Mutating a nanobody against a bacterial Mop domain-containing protein

The starting design was a 114-residue nanobody (VHH) directed at a bacterial Mop domain-containing protein. All structures here were computed, and every binding outcome is a prediction drawn from a modelled interface, not a measurement.

Target sequence: MNISARNIWPGTVTHIETGAVNDVVSVKLRGGAVVTSVITKNSVQRLGLKEGSQAMVVIKASSVMLGLDIQPAKISARNVLPGTVKAIEPGVVNDVVTVDLAGGDLLCSVITANSVKRLDLAPGKLVVGIIKASEVMLATE

Starting nanobody: QVQLQESGGGLVQAGGSLRLSCAASGSDDIIAYMGWYRQAPGKQREFVAISILDKTSYAGSVKGRFTISRDNAKNTVYLQMNSLEPEDTAVYYCNVLYQNDFYWGQGTQVTVSA

Predicted complex (target, then binder):
């Protein structure tokens, strides 16, 4: 699979919740985390997705937010994935943050250098990755 | 679907210790993210400690006095609170993140008298 996204995780479809226009697809990663994607019914059919299907979860690094200290107020994103900062690669404007997810997958996030500083991110820091379900793509193959 | 049961709160004099427990039921898997928050009267709920599997993090105000630990076979998280101060008085809440959802316990009162 030749795509530019930095987060490509193999998984198994465990549930498809059918809507009027869009379906909500749940994919269980090898490490046990569940990732939710919202895609069209036509895409589900075109990809041949059913419960038990193998699929790749595909997420742009720029679509991954990082958070600390889960507040009592709930956030609206459907994907909240706990992990530990592994590395931070500094850039001119943006930094690339690599996170070891619980369960073993690597998560890559591109956020501003100011955000890295403001959150006091460093290797070993406990974080959550936050991703909107509409920003999660699914692929077969 | 995950249910949390806290225990171990109570009244203790300054300098004393308490051990809180929180058992999570309703999950077949090990819950990777388990932690503790607290809320004093008139204050917002604040972070105390978190465990992501074998990795831990603490609020600065409790570091060195409190220890989080877990029993993965029972999906149970503990908070050992030593050298308690009156400022530690709060309702303590267990918190877990499981399959993209946060679950909260009902809270257990900890009161530290001078």

Residues are numbered sequentially along each chain, not by an antibody scheme. In the starting model, the nanobody's CDR3 lay against the target's strands, with Leu97 on Val80 and Pro82, Gln99 on Val34, and Phe102 on Val80 and the loop residue Ile70. Binder Asn100 hydrogen-bonded to the backbone of target Val34 and Val80. From CDR2, Ile52 rested on target Pro82 and Leu126, Leu53 on Ala102, and Lys55 on Leu126. In CDR1, Asp29 formed a salt bridge with target Lys28, and Tyr33 met Pro82. Framework Tyr37 hydrogen-bonded to the backbone of target Ile70.

Each round mutated the best design so far, called the parent sequence, and was judged against it.

1. I50G, K55R and S57P were made together, and the prediction was that, if tested, they would come out far behind the parent sequence. Binder Lys55 had rested on target Leu126, which Ile50 and Ser57 grazed. The variant could not be placed reliably on the target. Glycine and proline may have disturbed the shape of CDR2, but no single mutation could be blamed.

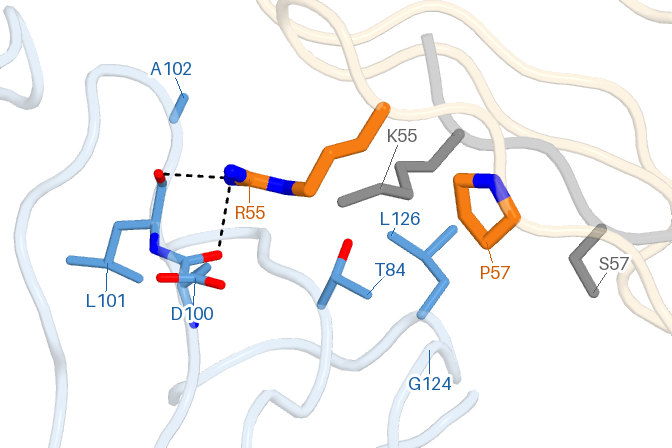
K55R and S57P near target Thr84, Asp100 and Leu126, with old side chains in gray, new ones in orange and target residues in blue. Each close-up shows one of several predicted models, with close polar atoms joined by dashes; the text counts only contacts that most of the models share.

2. In the Y33R, Y58S and Y98H variant, predicted recognition of the target improved over the parent sequence. Binder Arg33 kept the tyrosine's contact with target Pro82 and also reached Asp69, forming a salt bridge and a hydrogen bond to its backbone. Positions 58 and 98 had no lasting target contact before or after. Binder Tyr37, Phe47 and Ile50 gained packing on target Pro72, Ile70 and Asp69, respectively, while Lys55 left Leu126. A positive charge beside Asp69 was a plausible cause, though this round did not isolate it. All three mutations were carried forward.

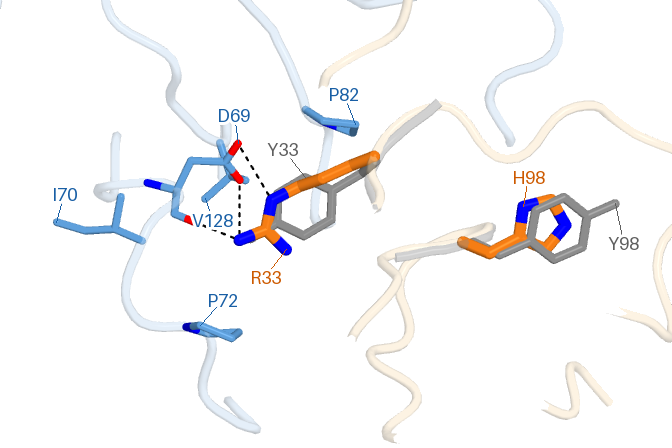
Y33R and Y98H, shown with target Asp69, Ile70, Pro72 and Pro82.

3. L53I left modelled target engagement comparable to that of the parent sequence. Binder Leu53 had sat against target Ala102, whereas isoleucine only brushed it. A hydrophobic side chain of the same size apparently served about as well despite the looser contact. Leu53 was retained.

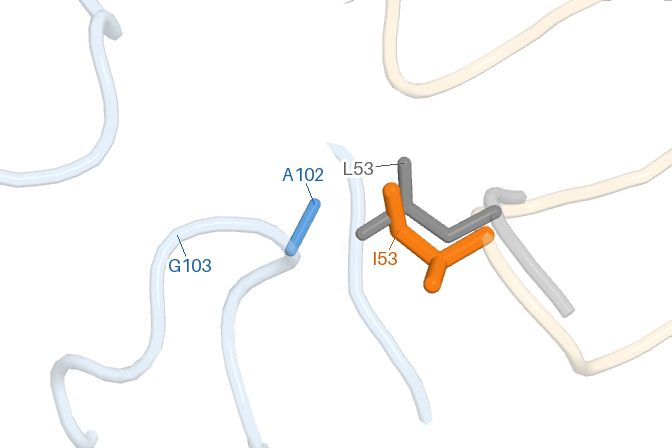
L53I beside target Ala102 and Gly103.

4. The predicted binding outcome for R33Y, N95H and F102L, compared with the parent sequence, was a loss. Binder Tyr33 lay on target Ile70 and Pro82 but gave up the bonds to Asp69. His95 lost the asparagine's faint contact with target Pro72, and Leu102 kept Pro72 but no longer reached Val80. Binder Tyr37 and Ile50 also lost their packing on Pro72 and Asp69. Both the missing charge and the smaller side chain at 102 could have contributed, and none of the mutations was kept.

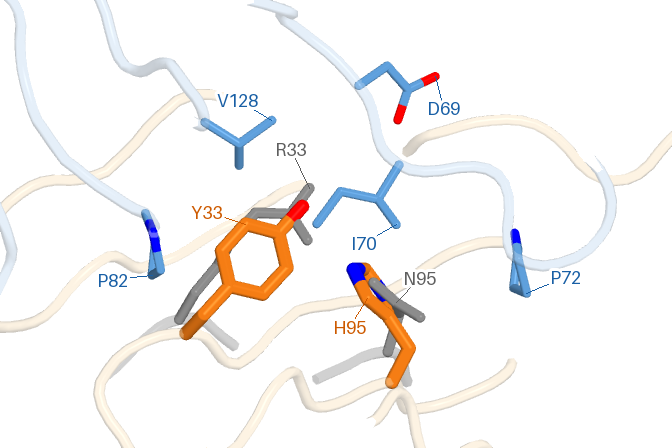
R33Y and N95H, shown with target Asp69, Ile70, Pro72 and Pro82.

5. S57R, if tested, was expected to come out behind the parent sequence. Like serine, the binder's new arginine touched target Leu126, but it also brought a positive charge close to target Lys125. Repulsion between the two was the likely cost, and Ser57 stayed.

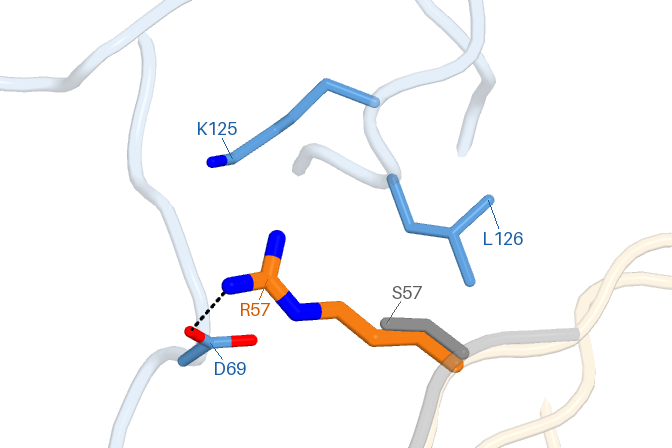
S57R with target Asp69, Lys125 and Leu126.

6. In the I50K variant, computed recognition was far poorer than in the parent sequence. Binder Ile50 had fitted against target Asp69 and Leu126, and with lysine no dependable binding arrangement emerged. Although a nearby aspartate might seem to invite a positive charge, this position appeared to need a branched, nonpolar side chain. The mutation was dropped.

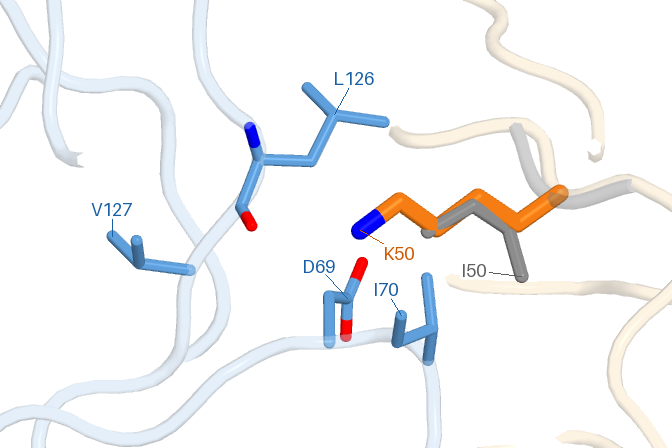
I50K laid onto the parent's pose, near target Asp69, Ile70 and Leu126.

7. I50T sharply reduced predicted target engagement relative to the parent sequence. The model gave no trustworthy placement in which to follow the old contacts with target Asp69 and Leu126. Threonine is branched like isoleucine but smaller and more polar, so together with the lysine result this suggested a need for hydrophobic bulk. The binder kept Ile50.

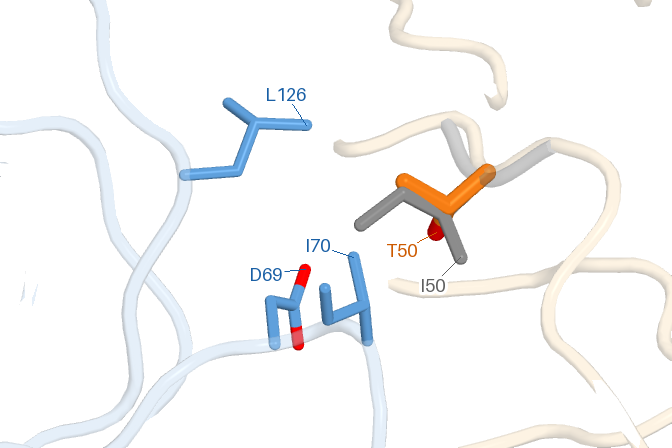
I50T overlaid on the parent's pose, with target Asp69, Ile70 and Leu126.

8. For L53E, the computed binding outcome against the parent sequence was a large loss. Binder Leu53 had covered target Ala102, and the glutamate variant found no convincing position on the target. An alanine methyl group offers nothing to offset the cost of stripping water from a carboxylate, which may explain why glutamate fared so differently from isoleucine. Leu53 remained.

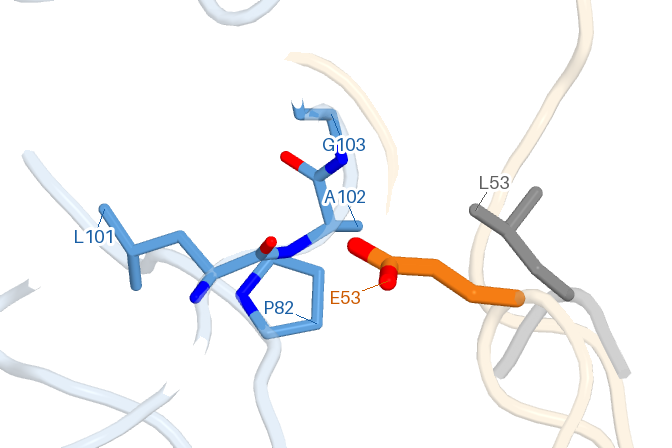
L53E laid onto the parent's pose, near target Leu101, Ala102 and Gly103.

9. A test of R33K, N100I and F102E together was predicted to put them far behind the parent sequence. In the parent, binder Arg33 paired with target Asp69, Asn100 bonded to the backbone of Val34 and Val80, and Phe102 covered Pro72 and Val80. The variant's placement was too uncertain to read. Isoleucine cannot make side-chain hydrogen bonds and glutamate is a poor match for a nonpolar patch, but the effects could not be separated. All three mutations were discarded.

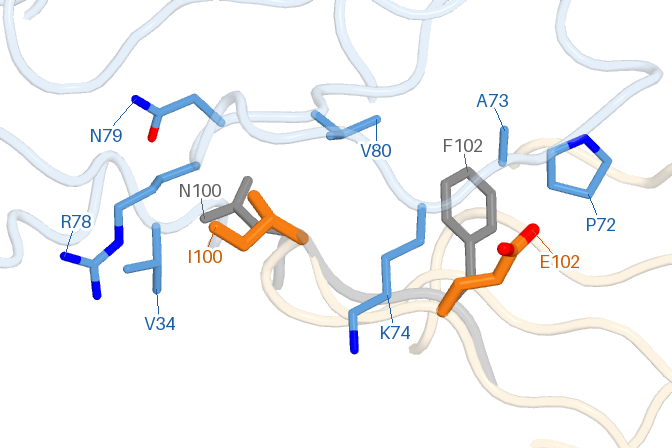
N100I and F102E overlaid on the parent's pose, with target Val34, Pro72, Arg78 and Val80.

10. In the N100G variant, modelled recognition was much poorer than in the parent sequence. Glycine removed the binder side chain that had nestled against target Arg78 and Asn79, at the position that hydrogen-bonded to the backbone of Val34 and Val80. No reliable complex was obtained. The asparagine, which was retained, probably anchored CDR3, and glycine may also have loosened the loop.

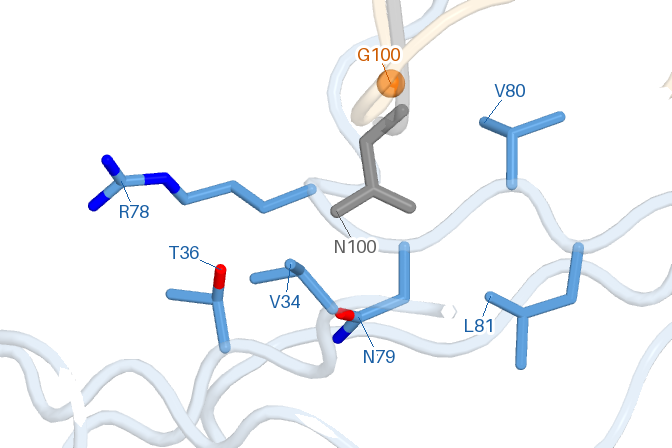
N100G laid onto the parent's pose, among target Val34, Arg78, Asn79 and Val80.

11. The joint effect of R33M, I52Q and S57M was a steep reduction in predicted engagement relative to the parent sequence. Binder Arg33 had paired with target Asp69, Ile52 had lain across Pro82, Gly83 and Leu126, and Ser57 had touched Leu126. The variant had no well-defined binding mode. Lost charge at 33, new polarity at 52 and added bulk at 57 were all possible causes, and the parent stood.

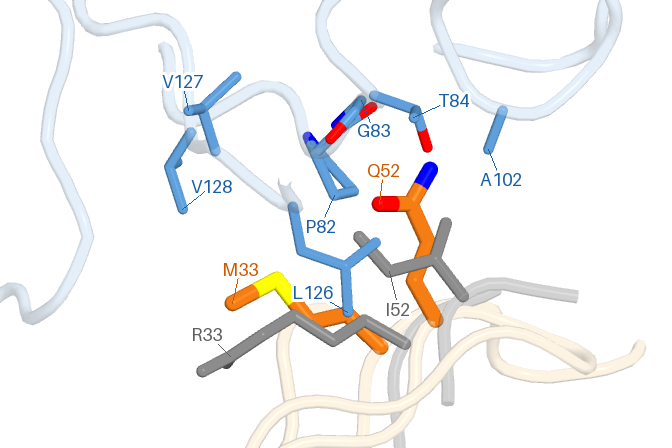
I52Q and R33M with target Pro82, Gly83 and Leu126.

12. The predicted binding outcome for R33K alone, with the parent sequence as the comparison, was a wash. Binder Lys33 still met target Pro82 but lacked arginine's salt bridge and hydrogen bond to Asp69. Binder Ile50 also left Asp69, while Lys55 regained target Leu126. The salt bridge therefore seemed dispensable, perhaps because a nearby positive charge sufficed or the regained packing compensated. This also pointed to the mutations at 100 and 102 as the likelier trouble in round 9. Arg33 stayed.

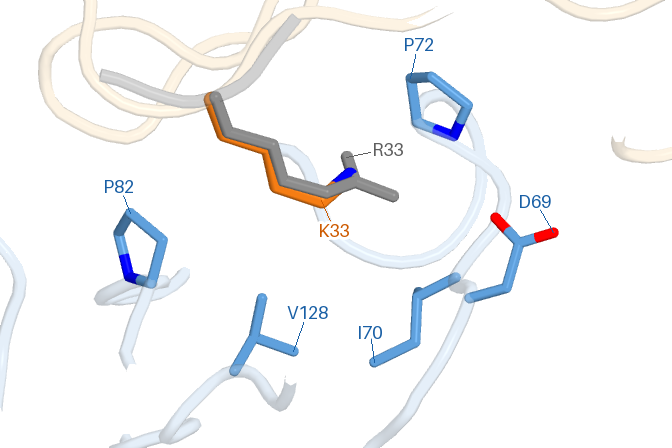
R33K beside target Asp69, Ile70 and Pro82.

13. N95K, if tested, was expected to fall far behind the parent sequence. Binder Asn95 had only skimmed target Pro72, yet the lysine variant could not be positioned with any certainty. So light a contact did not explain the size of the loss, although a long, charged side chain may have been hard to accommodate there. Asn95 was kept.

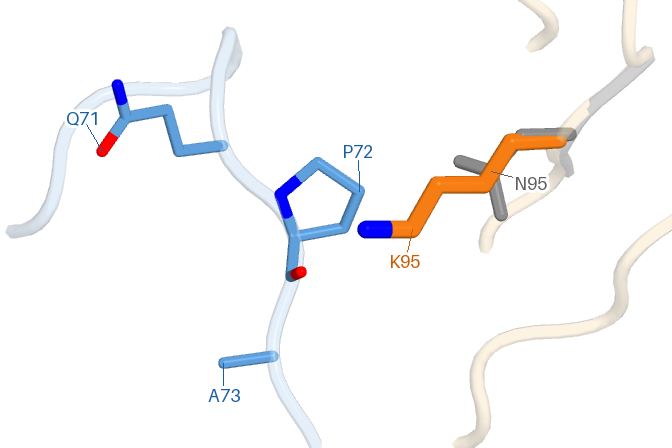
N95K overlaid on the parent's pose, near target Gln71, Pro72 and Ala73.

14. In the F102W variant, predicted recognition was about equal to that of the parent sequence. Binder Phe102 had spanned target Pro72 and Val80, while tryptophan held only Pro72. Aromatic rings stack well against proline, and the broader ring may have made up for the missing contact. Phe102 remained in the parent.

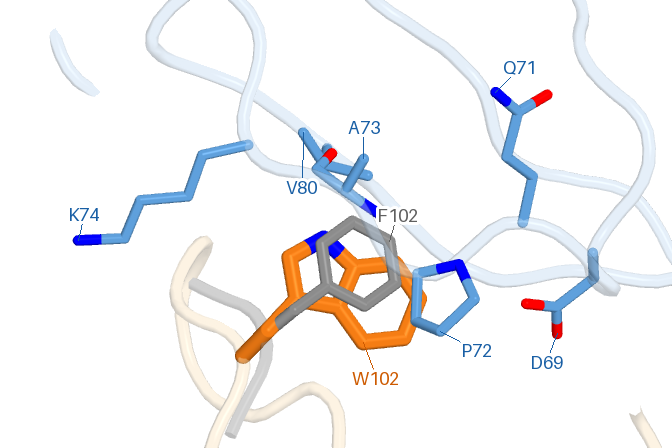
F102W with target Gln71, Pro72, Ala73 and Val80.

15. N100D greatly reduced computed target engagement relative to the parent sequence. No credible complex replaced the one in which binder Asn100 bonded to the backbone of target Val34 and Val80. Aspartate has nearly the same shape, but it is charged and lacks the amide group that can donate hydrogen bonds to backbone carbonyls. Taken with the glycine result, this suggested that the amide itself mattered, and Asn100 stayed.

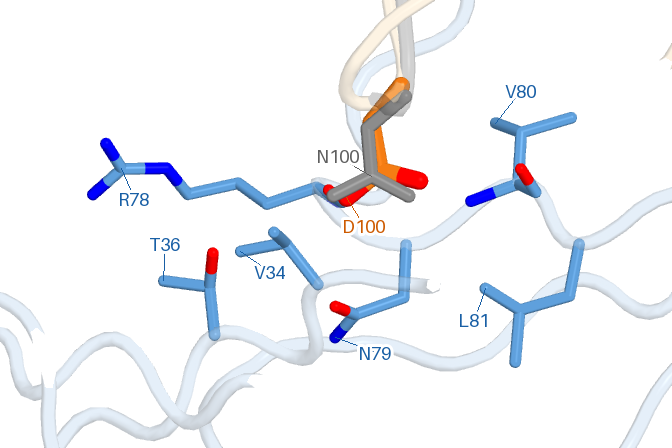
N100D laid onto the parent's pose, among target Val34, Arg78, Asn79 and Val80.

16. For A32L, the predicted binding outcome against the parent sequence was a gain. Binder Ala32 had scarcely reached target Ala102, whereas leucine settled against both Ala33 and Ala102 of the target. The longer nonpolar side chain probably filled spare room between these small residues and buried more hydrophobic surface. A32L was carried forward.

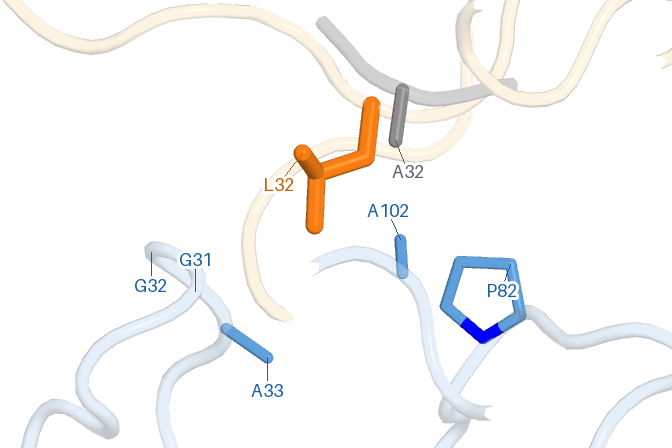
A32L with target Gly31, Gly32, Ala33 and Ala102.

17. If tested, L53W was predicted to trail the parent sequence. The binder's tryptophan kept leucine's contact with target Ala102 and added Gly103, so the contacts alone did not account for the loss. The large, rigid ring may have fitted this loop less comfortably than leucine or isoleucine. The mutation was not kept.

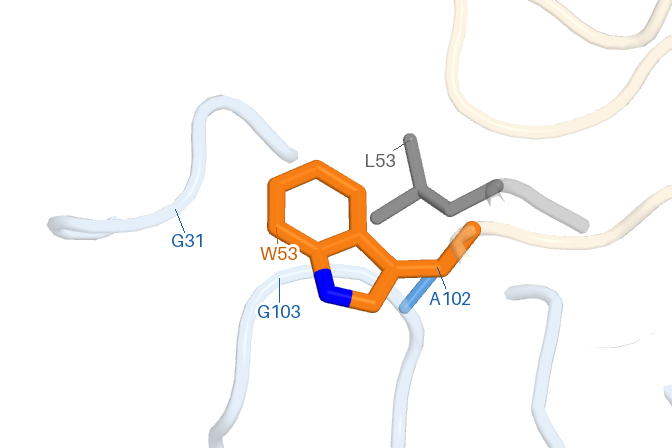
L53W beside target Gly31, Ala102 and Gly103.

18. In the I52A variant, modelled recognition was far poorer than in the parent sequence. Binder Ile52 had bridged target Pro82, Gly83 and Leu126. Alanine made no persistent contact, and the nanobody sat differently on the target, suggesting that isoleucine's hydrophobic bulk helped set the binding orientation. Ile52 was retained.

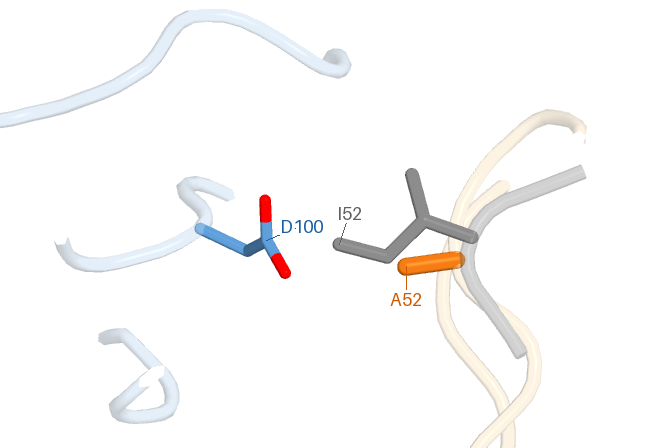
I52A with the parent binder laid onto the new pose, shown with target Asp100.

The best design overall came from round 16 and carried A32L, Y33R, Y58S and Y98H. It was predicted to bind far better than the starting design, and its interface was modelled with moderate confidence.

Final nanobody: QVQLQESGGGLVQAGGSLRLSCAASGSDDIILRMGWYRQAPGKQREFVAISILDKTSSAGSVKGRFTISRDNAKNTVYLQMNSLEPEDTAVYYCNVLHQNDFYWGQGTQVTVSA

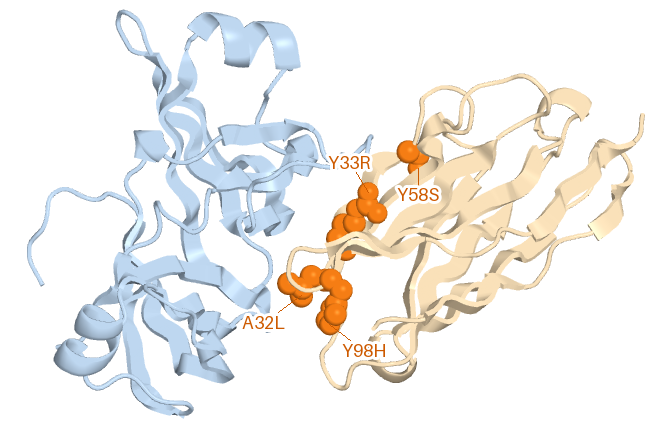
The whole final complex, with the target in pale blue, the binder in pale orange and side chains that differ from the start as orange spheres.

Against this target, the predictions favored nonpolar packing held in place by a few polar contacts. In the binder's CDR2, they favored isoleucine at 50 and 52, covering target Leu126 and Pro82, and a medium-sized aliphatic residue at 53 beside Ala102. In CDR1, leucine at 32 against target Ala33 and Ala102 gave the only gain traced to a single mutation. Arginine and lysine did about equally well at binder position 33 near target Asp69, although their advantage over tyrosine was never isolated.

In CDR3, the predictions favored asparagine at 100, which in the final model bonded to the backbone of target Val34, Arg78 and Val80, and accepted either phenylalanine or tryptophan at 102 against Pro72. The binder's framework aromatics Tyr37, Phe47 and Trp104 lined the target loop at Ile70 and Pro72, and binder Asp29, Leu97 and Gln99 kept their original contacts, but none of these was varied.

The predictions disfavored shrinking binder residue 50 or 52, putting lysine at 50 or 95, placing glutamate or tryptophan at 53, setting a positive charge at 57 beside target Lys125, and removing the amide at 100.